# Binding a greasy helix ringed by arginines

This site on phosphinothricin N-acetyltransferase from Alcaligenes faecalis poses a problem of mixed chemistry. A helix exposes nonpolar side chains, a neighboring strand offers backbone hydrogen bonds, and arginines surround both. A binder has to cover the greasy surface without leaving the polar groups cut off from water or a partner.

The target sequence is: MPSSSSHPSTPDAPQRVGVELARCACTVRVVRDDDLPAITAIYAHHVRTGTASFEEVPPDDTEMRARCAKVLDAGLPYLVAERDGKLLGYAYATHYRPRSAYRFTLEDSVYIAPDAIGQGVGRTLLLTLIARCEGGPWRQLIANVGDSGNTASLGLHAACGFVQAGVLKSVGFKFGRWIDTVLMQRPLNAGDTTLPE

The starting design, a 90-residue minibinder, is: MLPLKTLTIEELREELGEDAEVVLELIEEAKEAAKESGRPEEIVKAAEIDDIAYVVIYNPRTGETFLNRYELGLEEDPRPEDRKRYRVEL

The two are predicted to dock like this:
Amino acid sequence: MPSSSSHPSTPDAPQRVGVELARCACTVRVVRDDDLPAITAIYAHHVRTGTASFEEVPPDDTEMRARCAKVLDAGLPYLVAERDGKLLGYAYATHYRPRSAYRFTLEDSVYIAPDAIGQGVGRTLLLTLIARCEGGPWRQLIANVGDSGNTASLGLHAACGFVQAGVLKSVGFKFGRWIDTVLMQRPLNAGDTTLPE
Amino acid sequence: MLPLKTLTIEELREELGEDAEVVLELIEEAKEAAKESGRPEEIVKAAEIDDIAYVVIYNPRTGETFLNRYELGLEEDPRPEDRKRYRVEL
């Protein structure tokens, strides 16, 4: 076992052992008004084809713009991922519930364009959303994952530091069947280790 | 809000070791993307190295660059020391 740890002036050491680098070839930014047609189309796809949304009729562009404005007016982040001028997905935060005792708790929503799935877009969006929420006073972030069979969303949130808090069985009904909500949670900022101001 | 520590590039290298070079690359990518777009919105680039996520946020209006560092894959809730925020001075 060498007793000396001198560092050579011209390193002949290889790259860091065990390093696993993962990158998404996309750029995340705040939503712009001209993103809304693409956002509306992405959400409509998920409304029509999956359980990530418990809506059954896709909202139109006017309604989606109003929802986006409400998030921004609340001072909460609404983010998009793009590559080569194409929108790959979006994510935003809302207050978890309206009663004042919940005022430090947010809920995330992430939706990925169907042709962009499997490219690290959701992970990049969710990590970015977390980073933006860390810029505010919030202490907890909740995910309502529609259905317990939605392994992609469950895996995405777990990879971003969420843990499963519970399952609300059979609380939704879509596509002629009962669907679950899986609750996942992670802390923001100091979490519950300090009192809020 | 977690405390915000301001670092020079040299201090960033001291703080993050070899990971600093990946972060510096993300910063340059964010700046280049902002220049190419010509728009004022913040640009975000992210990378993961093992169980550590780095999220760079560049604001072209102010020239400020922020970095969030998250330790992932923890068996228990992340503690404040597992999450750090930096302002990077270039």
């Amino acid at each position: 076992m060498p007793s000396s740890s001198s560092h050579p002036s011209t390193p002949d050491a290889p790259q860091r052992v065990g390093v696993e680098l993962a990158r998404c070839a996309c750029t995340v930014r705040v939503v712009r008004d001209d993103d809304l047609p693409a956002i509306t189309a992405i959400y409509a796809h998920h409304v029509r084809t999956g359980t990530a949304s418990f809506e059954e009729v896709p909202p139109d562009d006017t309604e989606m713009r109003a929802r986006c404005a409400k998030v921004l007016d609340a001072g909460l982040p609404y983010l998009v991922a793009e590559r080569d001028g194409k929108l790959l997905g979006y994510a935003y935060a809302t207050h978890y519930r309206p009663r004042s005792a919940y005022r430090f708790t947010l809920e995330d929503s992430v939706y990925i364009a169907p042709d962009a799935i499997g490219q690290g877009v959701g992970r990049t969006l969710l990590l970015t959303l977390i980073a933006r929420c860390e810029g505010g006073p919030w202490r907890q972030l909740i995910a309502n994952v529609g259905d317990s069979g939605n392994t992609a969303s469950l895996g995405l949130h777990a990879a971003c530091g969420f843990v499963q808090a519970g399952v609300l069985k059979s609380v939704g009904f879509k596509f002629g069947r009962w669907i679950d909500t899986v609750l996942m949670q992670r802390p923001l900022n100091a979490g519950d280790t300090t009192l809020p101001e | 809000m977690l405390p915000l520590k301001t670092l020079t590039i040299e201090e960033l290298r001291e703080e993050l070791g070899e990971d600093a070079e990946v972060v510096l690359e993300l910063i340059e990518e964010a700046k280049e993307a902002a220049k190419e777009s010509g728009r004022p919105e913040e640009i975000v680039k992210a990378a993961e190295i093992d169980d550590i996520a780095y999220v760079v946020i560049y604001n072209p209006r102010t020239g400020e660059t922020f970095l969030n560092r998250y330790e992932l894959g923890l068996e228990e809730d992340p503690r404040p020391e597992d999450r750090k925020r930096y302002r990077v001075e270039l």

The structures here are computed rather than measured, as is every verdict on whether binding rises, falls or holds. Each candidate is made from, and compared with, the best design so far, called the reference. Residues belong to the binder unless assigned to the target.

## The paired strand and its flanks

In the E41P/R85I candidate, the predicted interaction with the target is greatly weakened. In the starting design, loop residue Glu41 forms a salt bridge with target Arg32, while Arg85, on strand 5, only grazes target Glu134 and Gly135. The edited binder cannot be placed reliably, so there are no new contacts to inspect. Proline may restrict the loop awkwardly, but either edit could be responsible, and both are dropped.

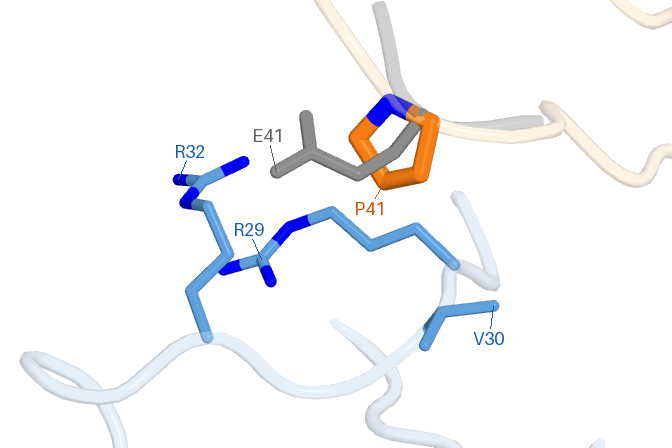
E41P is shown with the old side chain in gray, the new one in orange, and target Arg29, Val30 and Arg32 in blue. In every panel, a dashed line is a polar contact in that particular model; a bond that most other predictions lack is treated as absent in the text.

V44F/R83V is predicted to be highly beneficial for binding, and becomes the reference. Position 44, on strand 2, pairs its backbone with target Val28. Valine there touches target Val28 and Thr128, while phenylalanine also reaches the target's Arg29, Leu79 and Arg132, plausibly filling space that valine leaves open.

On strand 5, Val83 gives up arginine's salt bridge to target Glu134 and hydrogen bond to target Asn189, but also removes a positive charge beside target Arg186. This comparison alone cannot divide the credit.

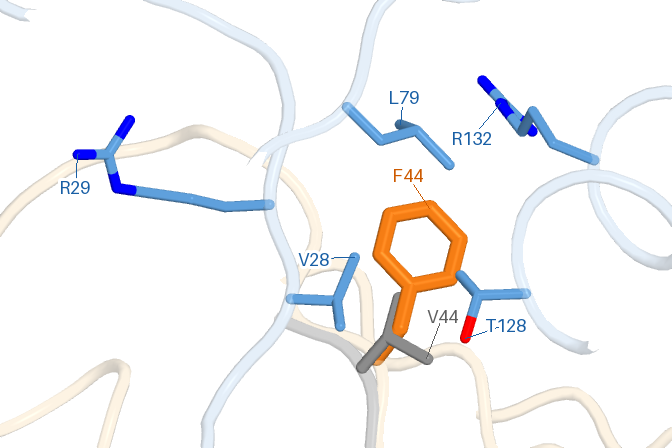
V44F is shown among target Val28, Arg29, Leu79, Thr128 and Arg132.

Against the target, E29D/E41Y is predicted to perform worse than the reference. Asp29, on helix 2, keeps the salt bridge to target Arg23. Tyr41 trades its predecessor's salt bridge for packing against target Val30 and Arg32, and Glu18 stops packing against target Arg16. The shorter acid or the bulkier ring may fit less well, and neither is kept.

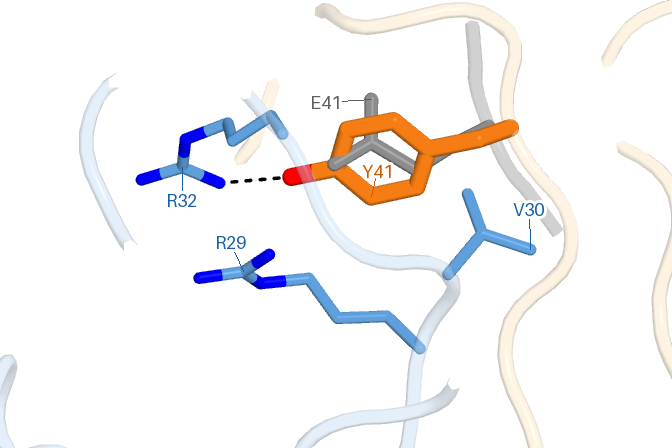
E41Y is shown beside target Arg29, Val30 and Arg32.

## The helix face and nearby loops

Calculations indicate that E18Q/P78F is neutral toward complex formation, so the reference stands. Gln18, on helix 2, still lies against target Arg16 but loses the salt bridge. In a loop, Phe78 keeps proline's contact with target Pro187 and exchanges target Gly161 for Arg186. The larger side chain seems to move a contact more than add one.

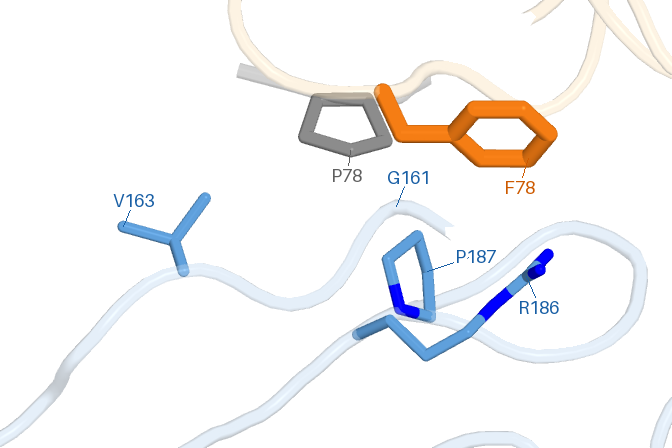
P78F is shown with target Gly161, Val163, Arg186 and Pro187.

Following A46V/Y70K, the target is expected to be bound about as well as by the reference. On strand 2, Ala46 hardly reaches the target, whereas valine meets its Thr124 and Leu127. On strand 4, Lys70 retains contact with target Ile130 but loses tyrosine's packing against target Ala131 and Glu134, along with a hydrogen bond. A gain and a loss may cancel here. The pair is not adopted.

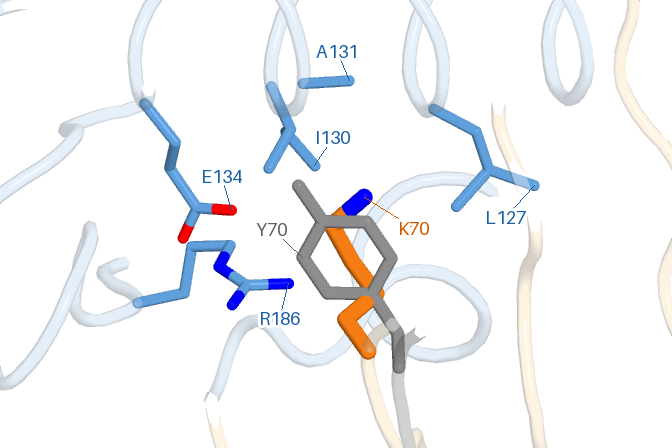
Y70K is shown facing target Ile130, Ala131 and Glu134.

The binder is next changed by L2E/F44V, and severe impairment of binding is predicted. In the reference, Leu2 rests against target Asn189 from the N-terminal loop, and Phe44 spans the target's strand and helix. The candidate yields no trustworthy bound arrangement and is set aside. Losing the ring is a plausible cause, although the new charge at position 2 is not tested separately.

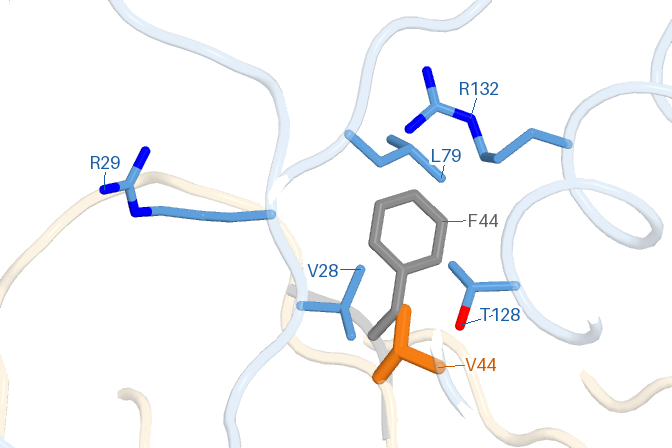
F44V is shown among target Val28, Leu79, Thr128 and Arg132.

## Along the target's N-terminal loop

In the D50P/A53S candidate, the modelled interaction is weakened, and the reference stays. Loop residue Asp50 hydrogen-bonds to the backbone of target Glu20 and touches target Val19, while Pro50 holds no lasting contact. Proline lacks both an amide hydrogen and a polar side chain, which could explain the loss. Ser53, on strand 3, still meets target Leu127, but brings a hydroxyl to a greasy neighbor and may share the blame.

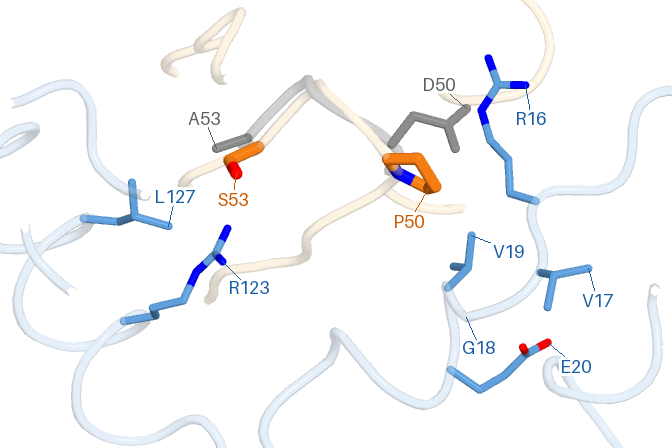
D50P and A53S are shown with target Val19, Glu20, Arg123 and Leu127.

R39H/I49M is predicted to be neutral for binding and is not carried forward. His39 preserves the loop's packing against target Arg32 without arginine's full positive charge. Met49, on strand 2, adds target Leu21 to the existing contact with target Val19. Both changes look reasonable, and the contacts do not explain why no benefit follows.

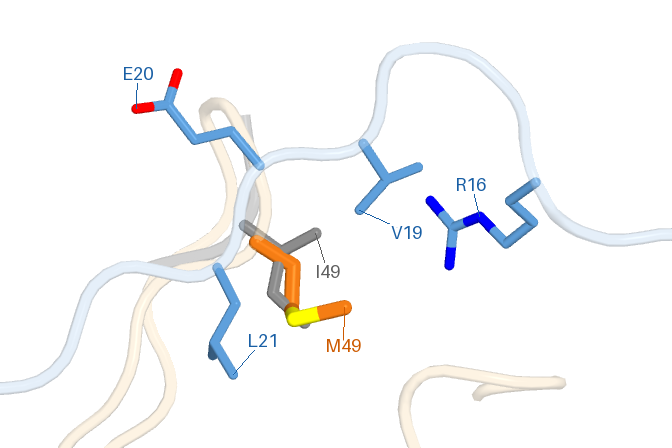
I49M is shown near target Arg16, Val19, Glu20 and Leu21.

The E25D/V55L candidate performs worse than the reference in the calculations and is dropped. Shortening Glu25, on helix 2, costs its salt bridge with target Arg23. On strand 3, Val55 sits against target Leu127 and Ala131, whereas leucine meets target Thr128. Leu2 and Lys45 also lose hydrogen bonds to the target, suggesting that the binder settles differently.

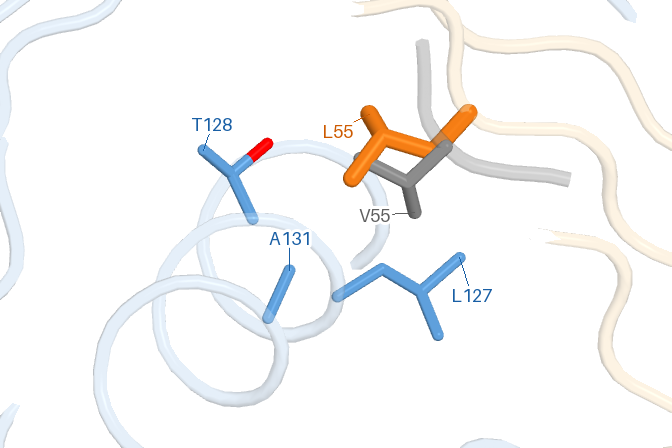
V55L is shown against target Leu127, Thr128 and Ala131.

## The binder's sheet and surrounding loops

Calculations indicate that A46V/D77P favors complex formation, making it the new reference. Val46 packs against target Thr124, which alanine only brushes. Asp77 makes little contact, but proline in this loop lies against target Val163 and Pro187. Both edits add compact nonpolar surface. Since A46V also appears in an earlier neutral pair, the gain could come from Pro77, or from a valine benefit that Lys70 masks.

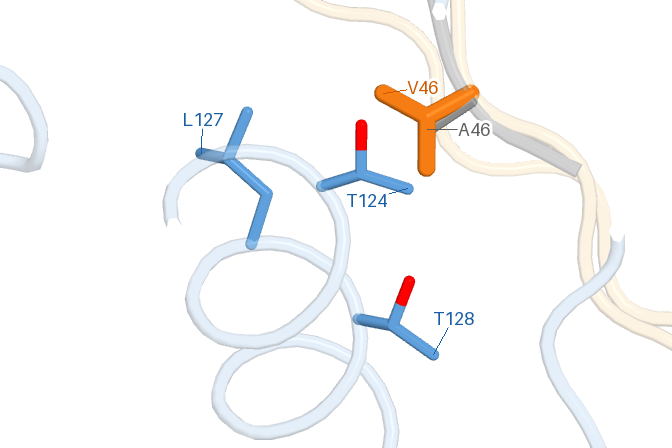
A46V is shown beside target Thr124, Leu127 and Thr128.

Following M1T/E29Q, predicted binding matches that of the reference, which is retained. Thr1 keeps methionine's contact with target Gly136 but not Gly135. Gln29 loses the salt bridge to target Arg23, and Glu48 loses a backbone hydrogen bond to target Ala22. The charge pair at position 29 appears dispensable, perhaps because water competes well for both partners.

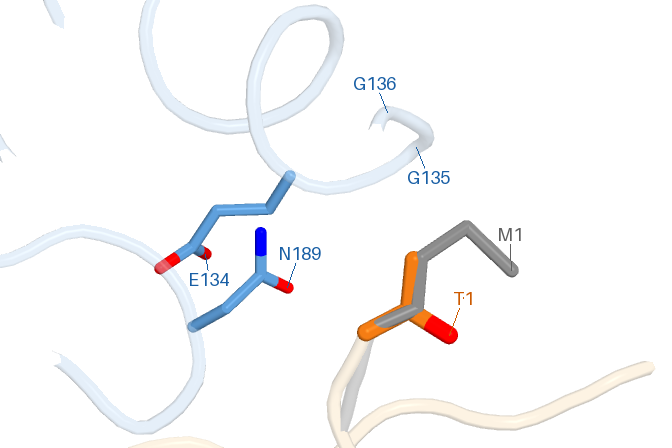
M1T is shown near target Glu134, Gly135, Gly136 and Asn189.

The binder is then changed by N68V/Y70M, and the predicted result is enhanced binding. Both positions lie on strand 4, facing the target helix. Val68 touches target Ala131 as asparagine does, but without a polar amide. Met70 gives up tyrosine's hydrogen bonds to target Ala131 and Glu134, keeps target Ile130 and adds target Leu127. A closer nonpolar match may outweigh the lost bonds, and the two edits enter the reference together.

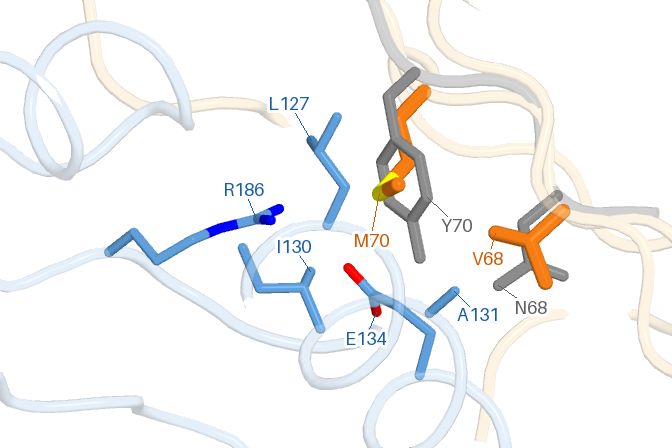
N68V and Y70M are shown with target Leu127, Ile130, Ala131 and Glu134.

## The charged rim

In the R39Y/V83R candidate, the computed interaction is preserved, leaving the reference unchanged. Tyr39 still leans on target Arg32, though Glu41 loses its salt bridge there. Arg83 regains its bonds to target Glu134 and Asn189, along with its closeness to the like charge of target Arg186. That arginine can return at no net cost suggests Phe44 supplies most of the V44F/R83V gain.

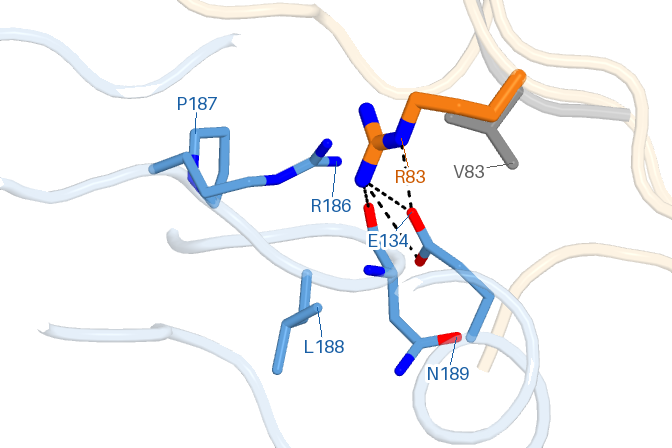
V83R is shown with target Glu134, Arg186 and Asn189.

L2E/M70L is expected to be neutral for binding and is not kept. Glu2 lets go of target Glu134 and Asn189, while Leu70 holds target Ile130 but loses target Leu127. Because L2E is tolerated here, F44V is the likelier cause of the large drop with L2E/F44V, although the surrounding designs differ.

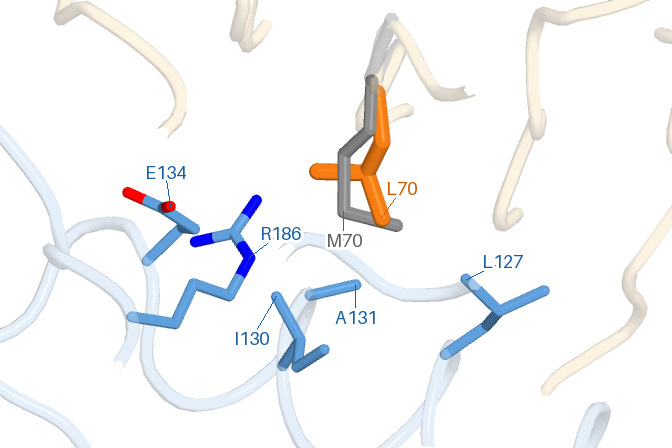
M70L is shown facing target Leu127, Ile130 and Ala131.

Against the target, E18D/E41Q is predicted to perform on par with the reference, which again stands. Asp18 loses the salt bridge to target Arg16. Gln41 keeps the packing against target Val30 and Arg32 without the charge pairing, and Arg39 gains a salt bridge to target Asp34. The new bridge may compensate, or the lost ones may contribute little.

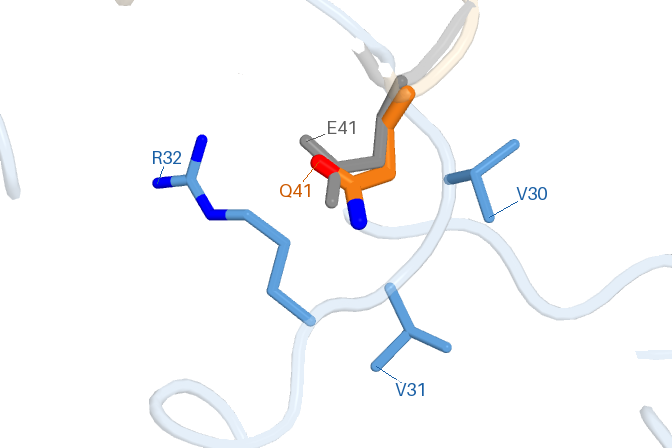
E41Q is shown beside target Val30, Val31 and Arg32.

## What this target wants

The best design overall carries V44F/A46V/N68V/Y70M/D77P/R83V. Its interface is modelled with confidence, and it is predicted to bind far better than the start.

Its sequence is: MLPLKTLTIEELREELGEDAEVVLELIEEAKEAAKESGRPEEIFKVAEIDDIAYVVIYNPRTGETFLVRMELGLEEPPRPEDVKRYRVEL

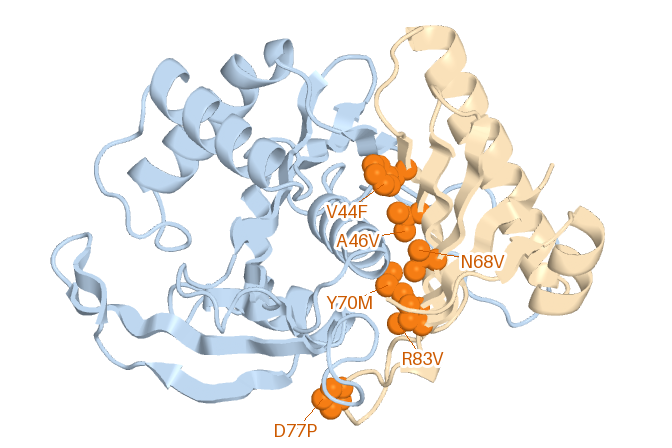
The final complex shows the target in pale blue and the binder in pale orange, with side chains that differ from the start as orange spheres.

The predictions most clearly favor a large aromatic side chain at position 44, where phenylalanine reaches target Leu79, Thr128 and Arg132 while its backbone pairs with target Val28. Along the target helix they favor modest nonpolar residues: valine at 46 and 68, methionine or leucine at 70, and the original Ala53 and Val55. Proline at 77 appears to suit target Val163 and Pro187. All these preferences are inferred from paired edits.

At the rim, the predictions tolerate losing the salt bridges at positions 18, 29 and 41, and accept either valine or arginine at 83. They favor keeping Glu25 within reach of target Arg23 and Asp50 bonded to the target backbone. The changes to avoid, each seen in a pair with weaker predicted binding, are shrinking Phe44, placing proline at 41 or 50, putting tyrosine at 41, shortening the acids at 25 or 29, and adding polarity at 53 or bulk at 55.